# Mutating a nanobody against a dual specificity protein phosphatase

A binder at this site had to accommodate a bulky tryptophan, the charged and polar side chains on the helix around it, and neighboring loops that mix hydrophobic groups with hydrogen-bonding ones. The target was a dual specificity protein phosphatase from Cyprinodontoidei, and the binder was a 121-residue nanobody. All structures and binding effects described here were computed, and none was tested experimentally.

Target sequence: MPRGLGSMASPEVQAGSYETPTASELHRLMWTKKGGNNRMDEVYPRIYIGDMYAAKDKRTLQAHHITHVLNAADGKYNVNTGPSFYRDTAITYYGVEAFDMPSFDLSPFFRPAANFIKNALSLPTGKVFVHCAMGLSRSSTLVLAYLMIHENMTLVDAIKAVSANRNVSPNEGFLEQLRRLDTKLHCH

Starting nanobody: QWQLVESGGGLVQAGGSLRLSCTASGFTFRKIHMAWYRQTAGNEREWVAFITKSGGTDYAKSVKGRFTISRDNAKNTVYLQMNSLKPEDTAVYYCATRTLDPSLGGLRNYWGQGTPVTVSS

Numbering is sequential along each chain and follows no antibody scheme. Mutations always refer to the nanobody, and each mutant was built on the current lead and compared with it.

In the starting model, nanobody residues His33, Ala35, Tyr37, Phe50, Ala96 and Arg98 surrounded target Trp31. CDR2 lay along the same helix, while CDR3 reached the target's loops.

## Thr57Leu/Ala96Gly/Leu107Tyr/Arg108Tyr

Thr57 in CDR2 made a backbone hydrogen bond to target Ser24. In CDR3, Ala96 touched target Trp31, Arg108 touched target Asn37, and Leu107 lay against target Leu136, Asn167 and Val168. Scoring placed this mutant's predicted binding far below that of the starting design, which remained the lead.

No reliable binding arrangement emerged. Lost packing at position 96 or crowding at 107 might have contributed, but the effects could not be separated.

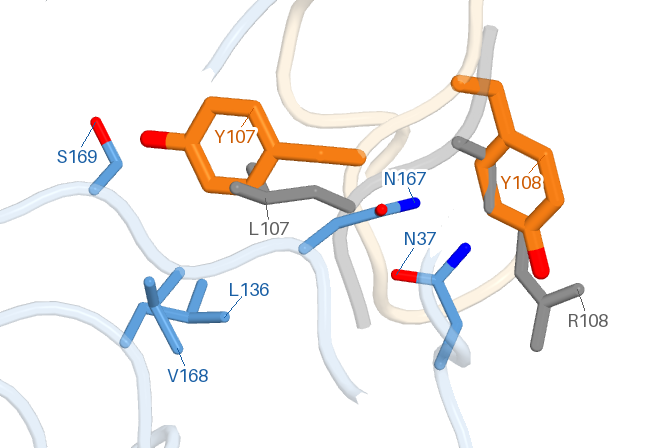
Leu107Tyr and Arg108Tyr near target Asn37, Leu136, Asn167 and Val168, with old side chains gray, new ones orange and target residues blue. In every panel, a dashed line is a polar contact in that particular model; only those that persist from model to model count as bonds in the text.

## Thr52Leu/Ser54Tyr/Thr97Ile/Arg98Leu

In CDR2, Thr52 rested against target Ser24 and His27, while Ser54 had no steady partner. Thr97 grazed target Trp31. Arg98 contacted that tryptophan and hydrogen-bonded to target Asn167 and the backbone of Met30, Trp31 and Lys33. The mutant was flagged as probably far looser than the current lead and was dropped.

The model could not place it confidently. Leucine cannot make arginine's side-chain hydrogen bonds, which was one possible cause among several.

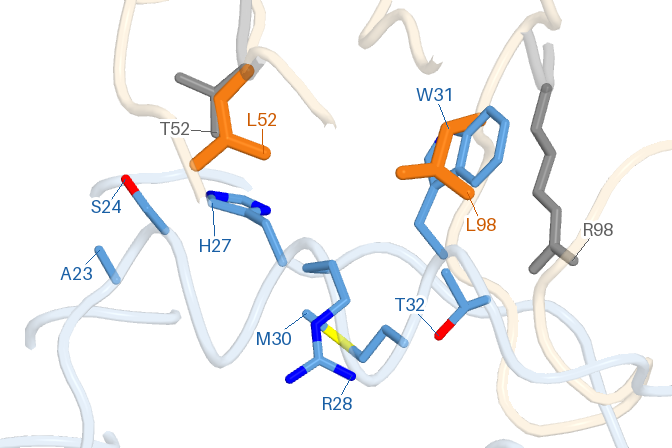
Arg98Leu and Thr52Leu, laid onto the earlier pose, near target Ser24, His27, Met30 and Trp31.

## Ser103Met

Ser103 in CDR3 only brushed target Arg39. Methionine was expected to strengthen the complex, and this mutant became the current lead.

Met103 made no lasting contact with the target, although nanobody Ser54 gained a hydrogen bond to target Glu172. The local contacts did not explain the gain.

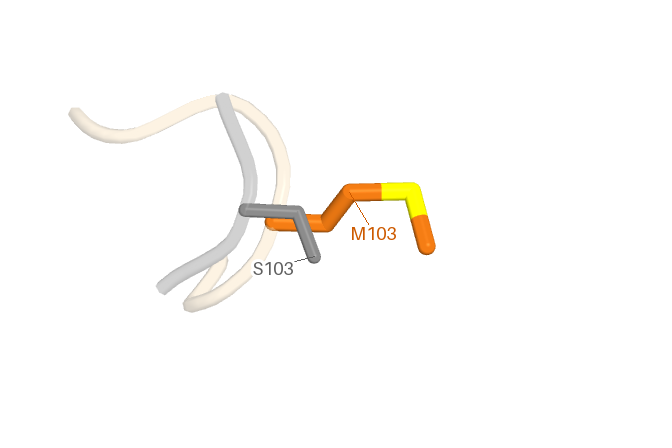
Ser103Met, with no target residue close enough to draw.

## Arg30Ser/Lys53Tyr/Arg108Glu/Asn109Arg

Arg30 in CDR1 and Asn109 in CDR3 had no steady target contacts, while Lys53 and Arg108 lightly touched target Glu172 and Asn37, respectively. Applied together, these mutations yielded a predicted looser binder, and the lead stood.

Tyr53 still grazed target Glu172, Glu108 brushed target Lys34, and Arg109 packed against target Trp31. Nanobody Thr57 gained a backbone hydrogen bond, but Trp47, Asp58 and Arg98 lost contacts along the target helix. Those losses may have outweighed the gains, though no single mutation could be blamed.

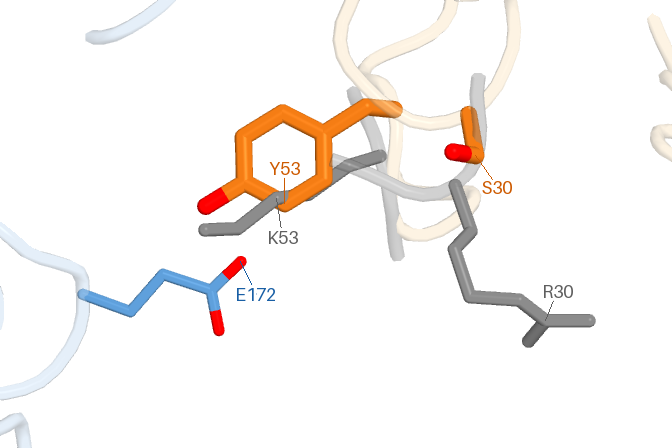
Lys53Tyr and Arg30Ser, shown with target Glu172.

## Gly56Tyr

Gly56 in CDR2 sat just within reach of target Ser24. Given tyrosine there, the model expected greatly diminished binding, and glycine was kept.

The complex had no dependable pose. A large ring might not fit here, or the loop might need a backbone conformation that glycine adopts most easily.

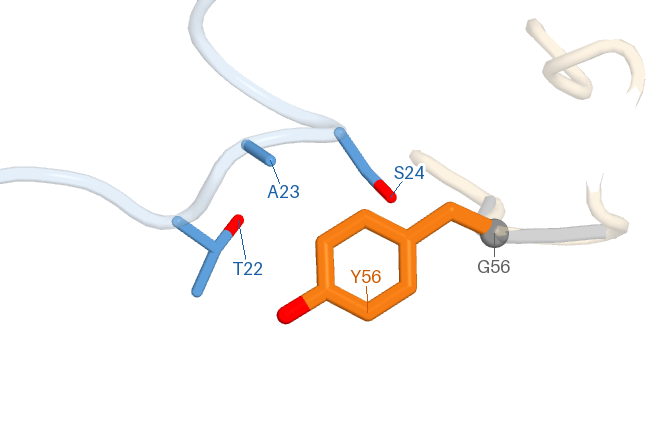
Gly56Tyr, laid onto the earlier pose, beside target Thr22, Ala23 and Ser24.

## Asn109Arg

Asn109, which lacked a steady target partner, was now changed alone. Scoring placed the mutant far above the current lead in predicted binding, and it was carried forward with Ser103Met.

Arg109 packed against target Trp31 and hydrogen-bonded to its backbone. Arginine probably suited this spot because its long chain can lie against a ring while its tip donates to a carbonyl. Nanobody Arg98 exchanged its bonds to the backbone of target Trp31 and Lys33 for one to Val168. Leu107 gained a backbone bond to target Asn37, and Ser54 lost its bond to target Glu172. The earlier combination containing Asn109Arg had apparently masked a useful mutation.

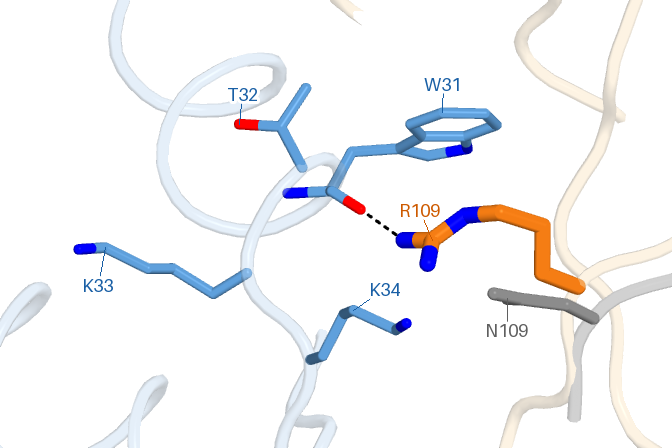
Asn109Arg beside target Trp31, Thr32, Lys33 and Lys34.

## Thr99Val

Thr99 in CDR3 made no persistent target contact. Valine was flagged as probably indistinguishable from the current lead and was not adopted here.

Val99 found no partner either. Swapping a hydroxyl for a methyl preserves the branched shape, so the hydroxyl seemed dispensable.

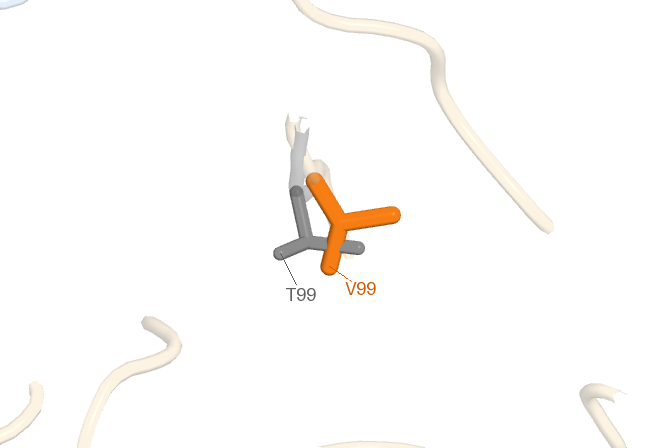
Thr99Val, with no target residue near enough to show.

## Arg98Asn

Arg98 lay against target Trp31 and hydrogen-bonded to the backbone of target Met30 and Val168. Asparagine was expected to weaken the complex greatly, so arginine stayed.

Asn98 still touched the tryptophan but made neither backbone bond, probably because it was too short. Contacts gained elsewhere, including hydrogen bonds from nanobody Ser54 and Arg108, evidently did not compensate.

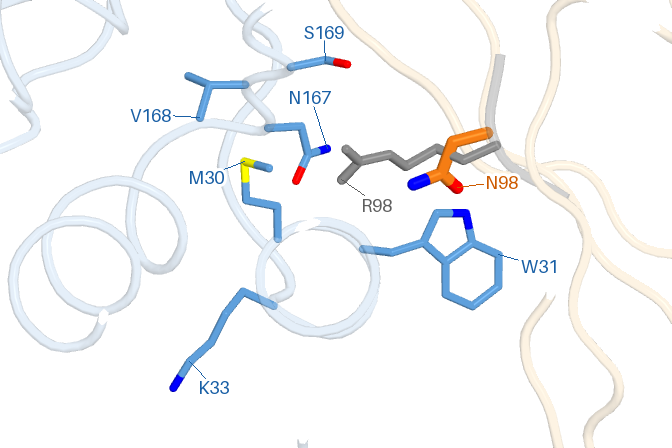
Arg98Asn among target Met30, Trp31, Asn167 and Val168.

## Ala35Ser

Ala35 in CDR1 sat against target Trp31. Serine at this position yielded a far looser binder in the prediction and was discarded.

Ser35 held no steady contact, and nanobody Tyr37 and Arg109 also lost their packing against the tryptophan. A hydroxyl probably disturbed a snug, nonpolar part of the pocket.

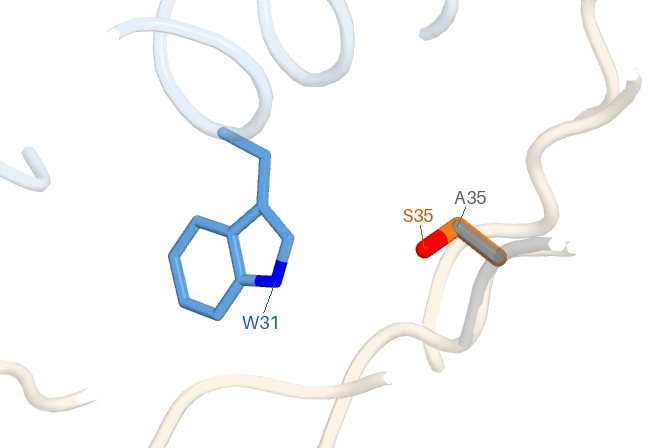
Ala35Ser next to target Trp31.

## Gly56Ser

Gly56 still made only glancing contact with target Ser24. Given serine, the model expected sharply diminished binding, and the lead was unchanged.

Ser56 grazed the same residue. Nanobody Thr57 gained a backbone bond to target Ser24, while Leu107 lost its bond to target Asn37. Since both serine and tyrosine fared badly, the loop may have needed glycine's conformational freedom or its lack of a side chain.

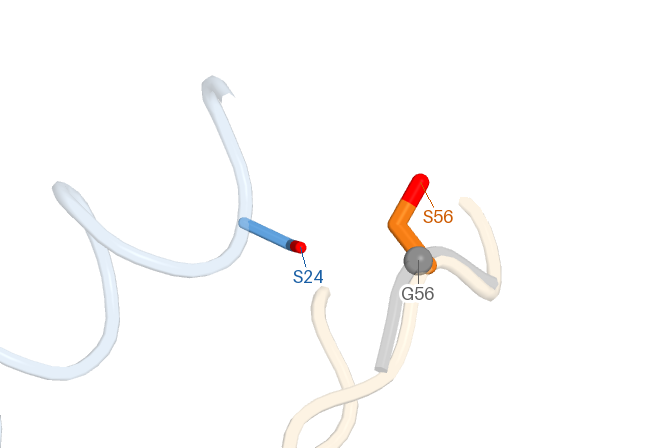
Gly56Ser next to target Ser24.

## Lys53Phe/Gly56Glu/Tyr59Phe/Arg98Gly

In CDR2, Lys53 and Gly56 skimmed target Glu172 and Ser24, respectively, and Tyr59 had no steady partner. Arg98 bridged target Met30, Trp31 and Val168. Scoring put predicted binding far below the current lead, and the set was rejected.

No convincing complex was modeled. Positions 56 and 98 had each been sensitive alone, making both plausible contributors.

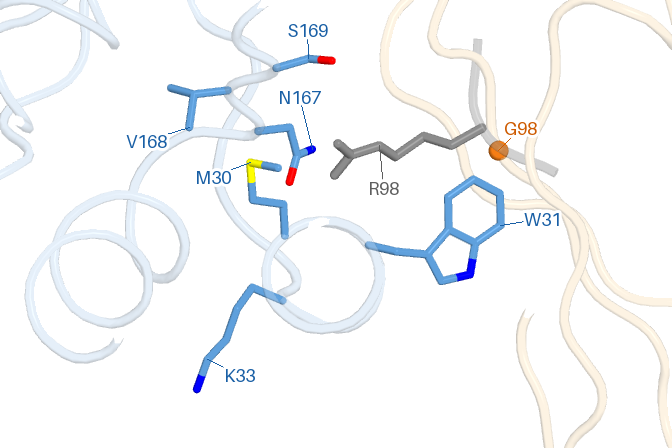
Arg98Gly near target Met30, Trp31, Lys33 and Val168.

## Phe50Tyr

Phe50 in CDR2 nestled against target His27, Arg28 and Trp31. Tyrosine was flagged as probably far looser, and phenylalanine was retained.

The mutant's placement was too uncertain to read contacts from. Its added hydroxyl may have lacked room or a hydrogen-bonding partner against the helix.

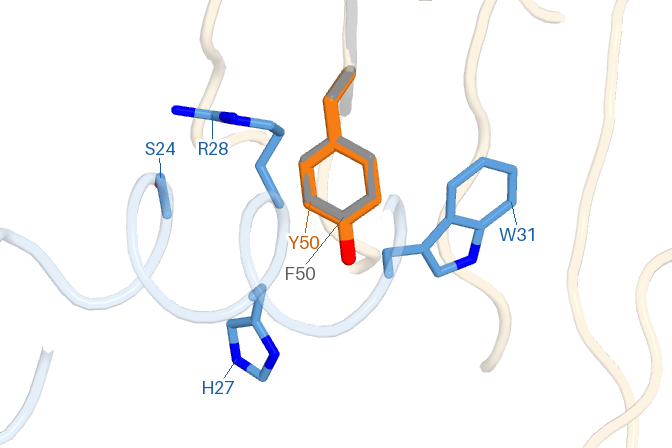
Phe50Tyr with target Ser24, His27, Arg28 and Trp31.

## Ser54Arg

Ser54 had no stable target contact in the current lead. Arginine was expected to leave the strength of the complex about unchanged and was not kept.

Arg54 did form a salt bridge with target Glu172. The cost of stripping water from the charges and ordering a flexible side chain may have canceled the attraction.

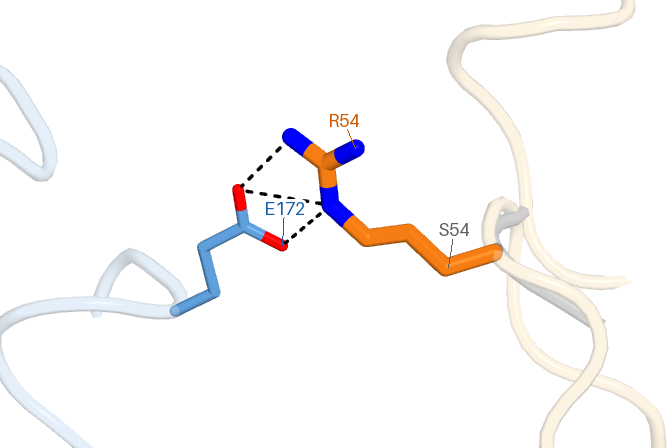
Ser54Arg beside target Glu172.

## Lys31Leu/His33Asp/Thr99Val/Leu100Phe

His33 in CDR1 rested on target Trp31, and Leu100 in CDR3 on target Met134. Nanobody Lys31 and Thr99 had no steady partners. Applied together, the mutations yielded a predicted tighter binder, which became the current lead.

Asp33 kept the packing and hydrogen-bonded to target His27 and Trp31, whose ring NH groups can donate to a carboxylate. The larger Phe100 reached target Leu136 as well as Met134. Nanobody Ser54 regained its bond to target Glu172, Thr52 lost its packing against target Ser24, and Leu31 and Val99 stayed unengaged. Asp33 and Phe100 were the likeliest contributors, but neither was tested alone.

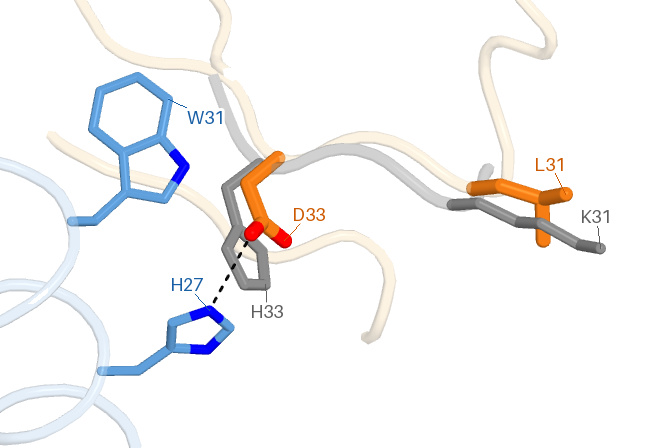
His33Asp and Lys31Leu with target His27 and Trp31.

## Arg98Thr

In this lead, Arg98 touched target Trp31 and hydrogen-bonded to the backbone of target Val168. Given threonine, the model expected much diminished binding, and the mutation was set aside.

No trustworthy pose resulted. Like asparagine, threonine probably lacked the reach to replace arginine.

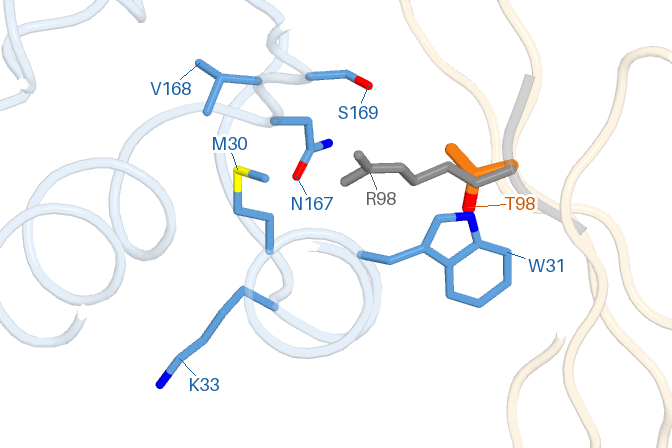
Arg98Thr, laid onto the earlier pose, near target Met30, Trp31 and Val168.

## The resulting nanobody

The best design carried Lys31Leu/His33Asp/Thr99Val/Leu100Phe/Ser103Met/Asn109Arg. It was predicted to bind far better than the starting nanobody, and its interface was modeled with confidence.

Final sequence: QWQLVESGGGLVQAGGSLRLSCTASGFTFRLIDMAWYRQTAGNEREWVAFITKSGGTDYAKSVKGRFTISRDNAKNTVYLQMNSLKPEDTAVYYCATRVFDPMLGGLRRYWGQGTPVTVSS

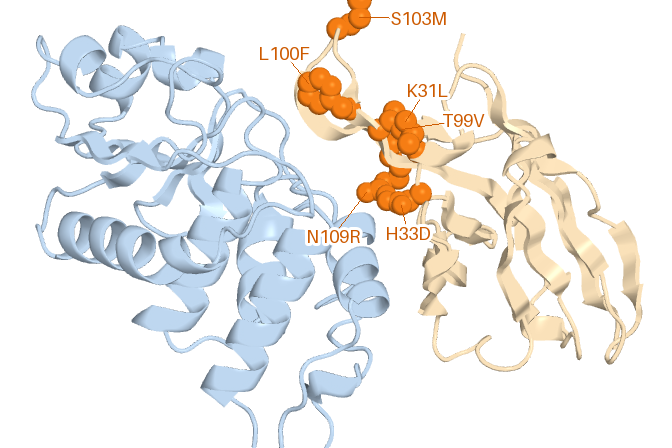
The final complex, with the target pale blue, the nanobody pale orange and side chains that differ from the start as orange spheres.

## What this target wants from a binder

The predictions favored a close-fitting pocket around target Trp31, with a small nonpolar alanine at nanobody position 35, phenylalanine at 50 and Tyr37 alongside. They also favored arginines at 98 and 109, long enough to touch the tryptophan and donate hydrogen bonds to the target backbone.

A hydrogen-bond acceptor at nanobody position 33 and an aromatic ring at 100 were favored as part of a group, and Met103 for no evident structural reason. Supporting contacts, never probed individually, came from Trp47 against the target helix, Asp58 paired with target Arg28, and Leu107 against the target loops.

The predictions argued against adding a hydroxyl at nanobody position 35 or 50, shortening Arg98, or replacing Gly56. An added salt bridge to target Glu172 brought no expected gain.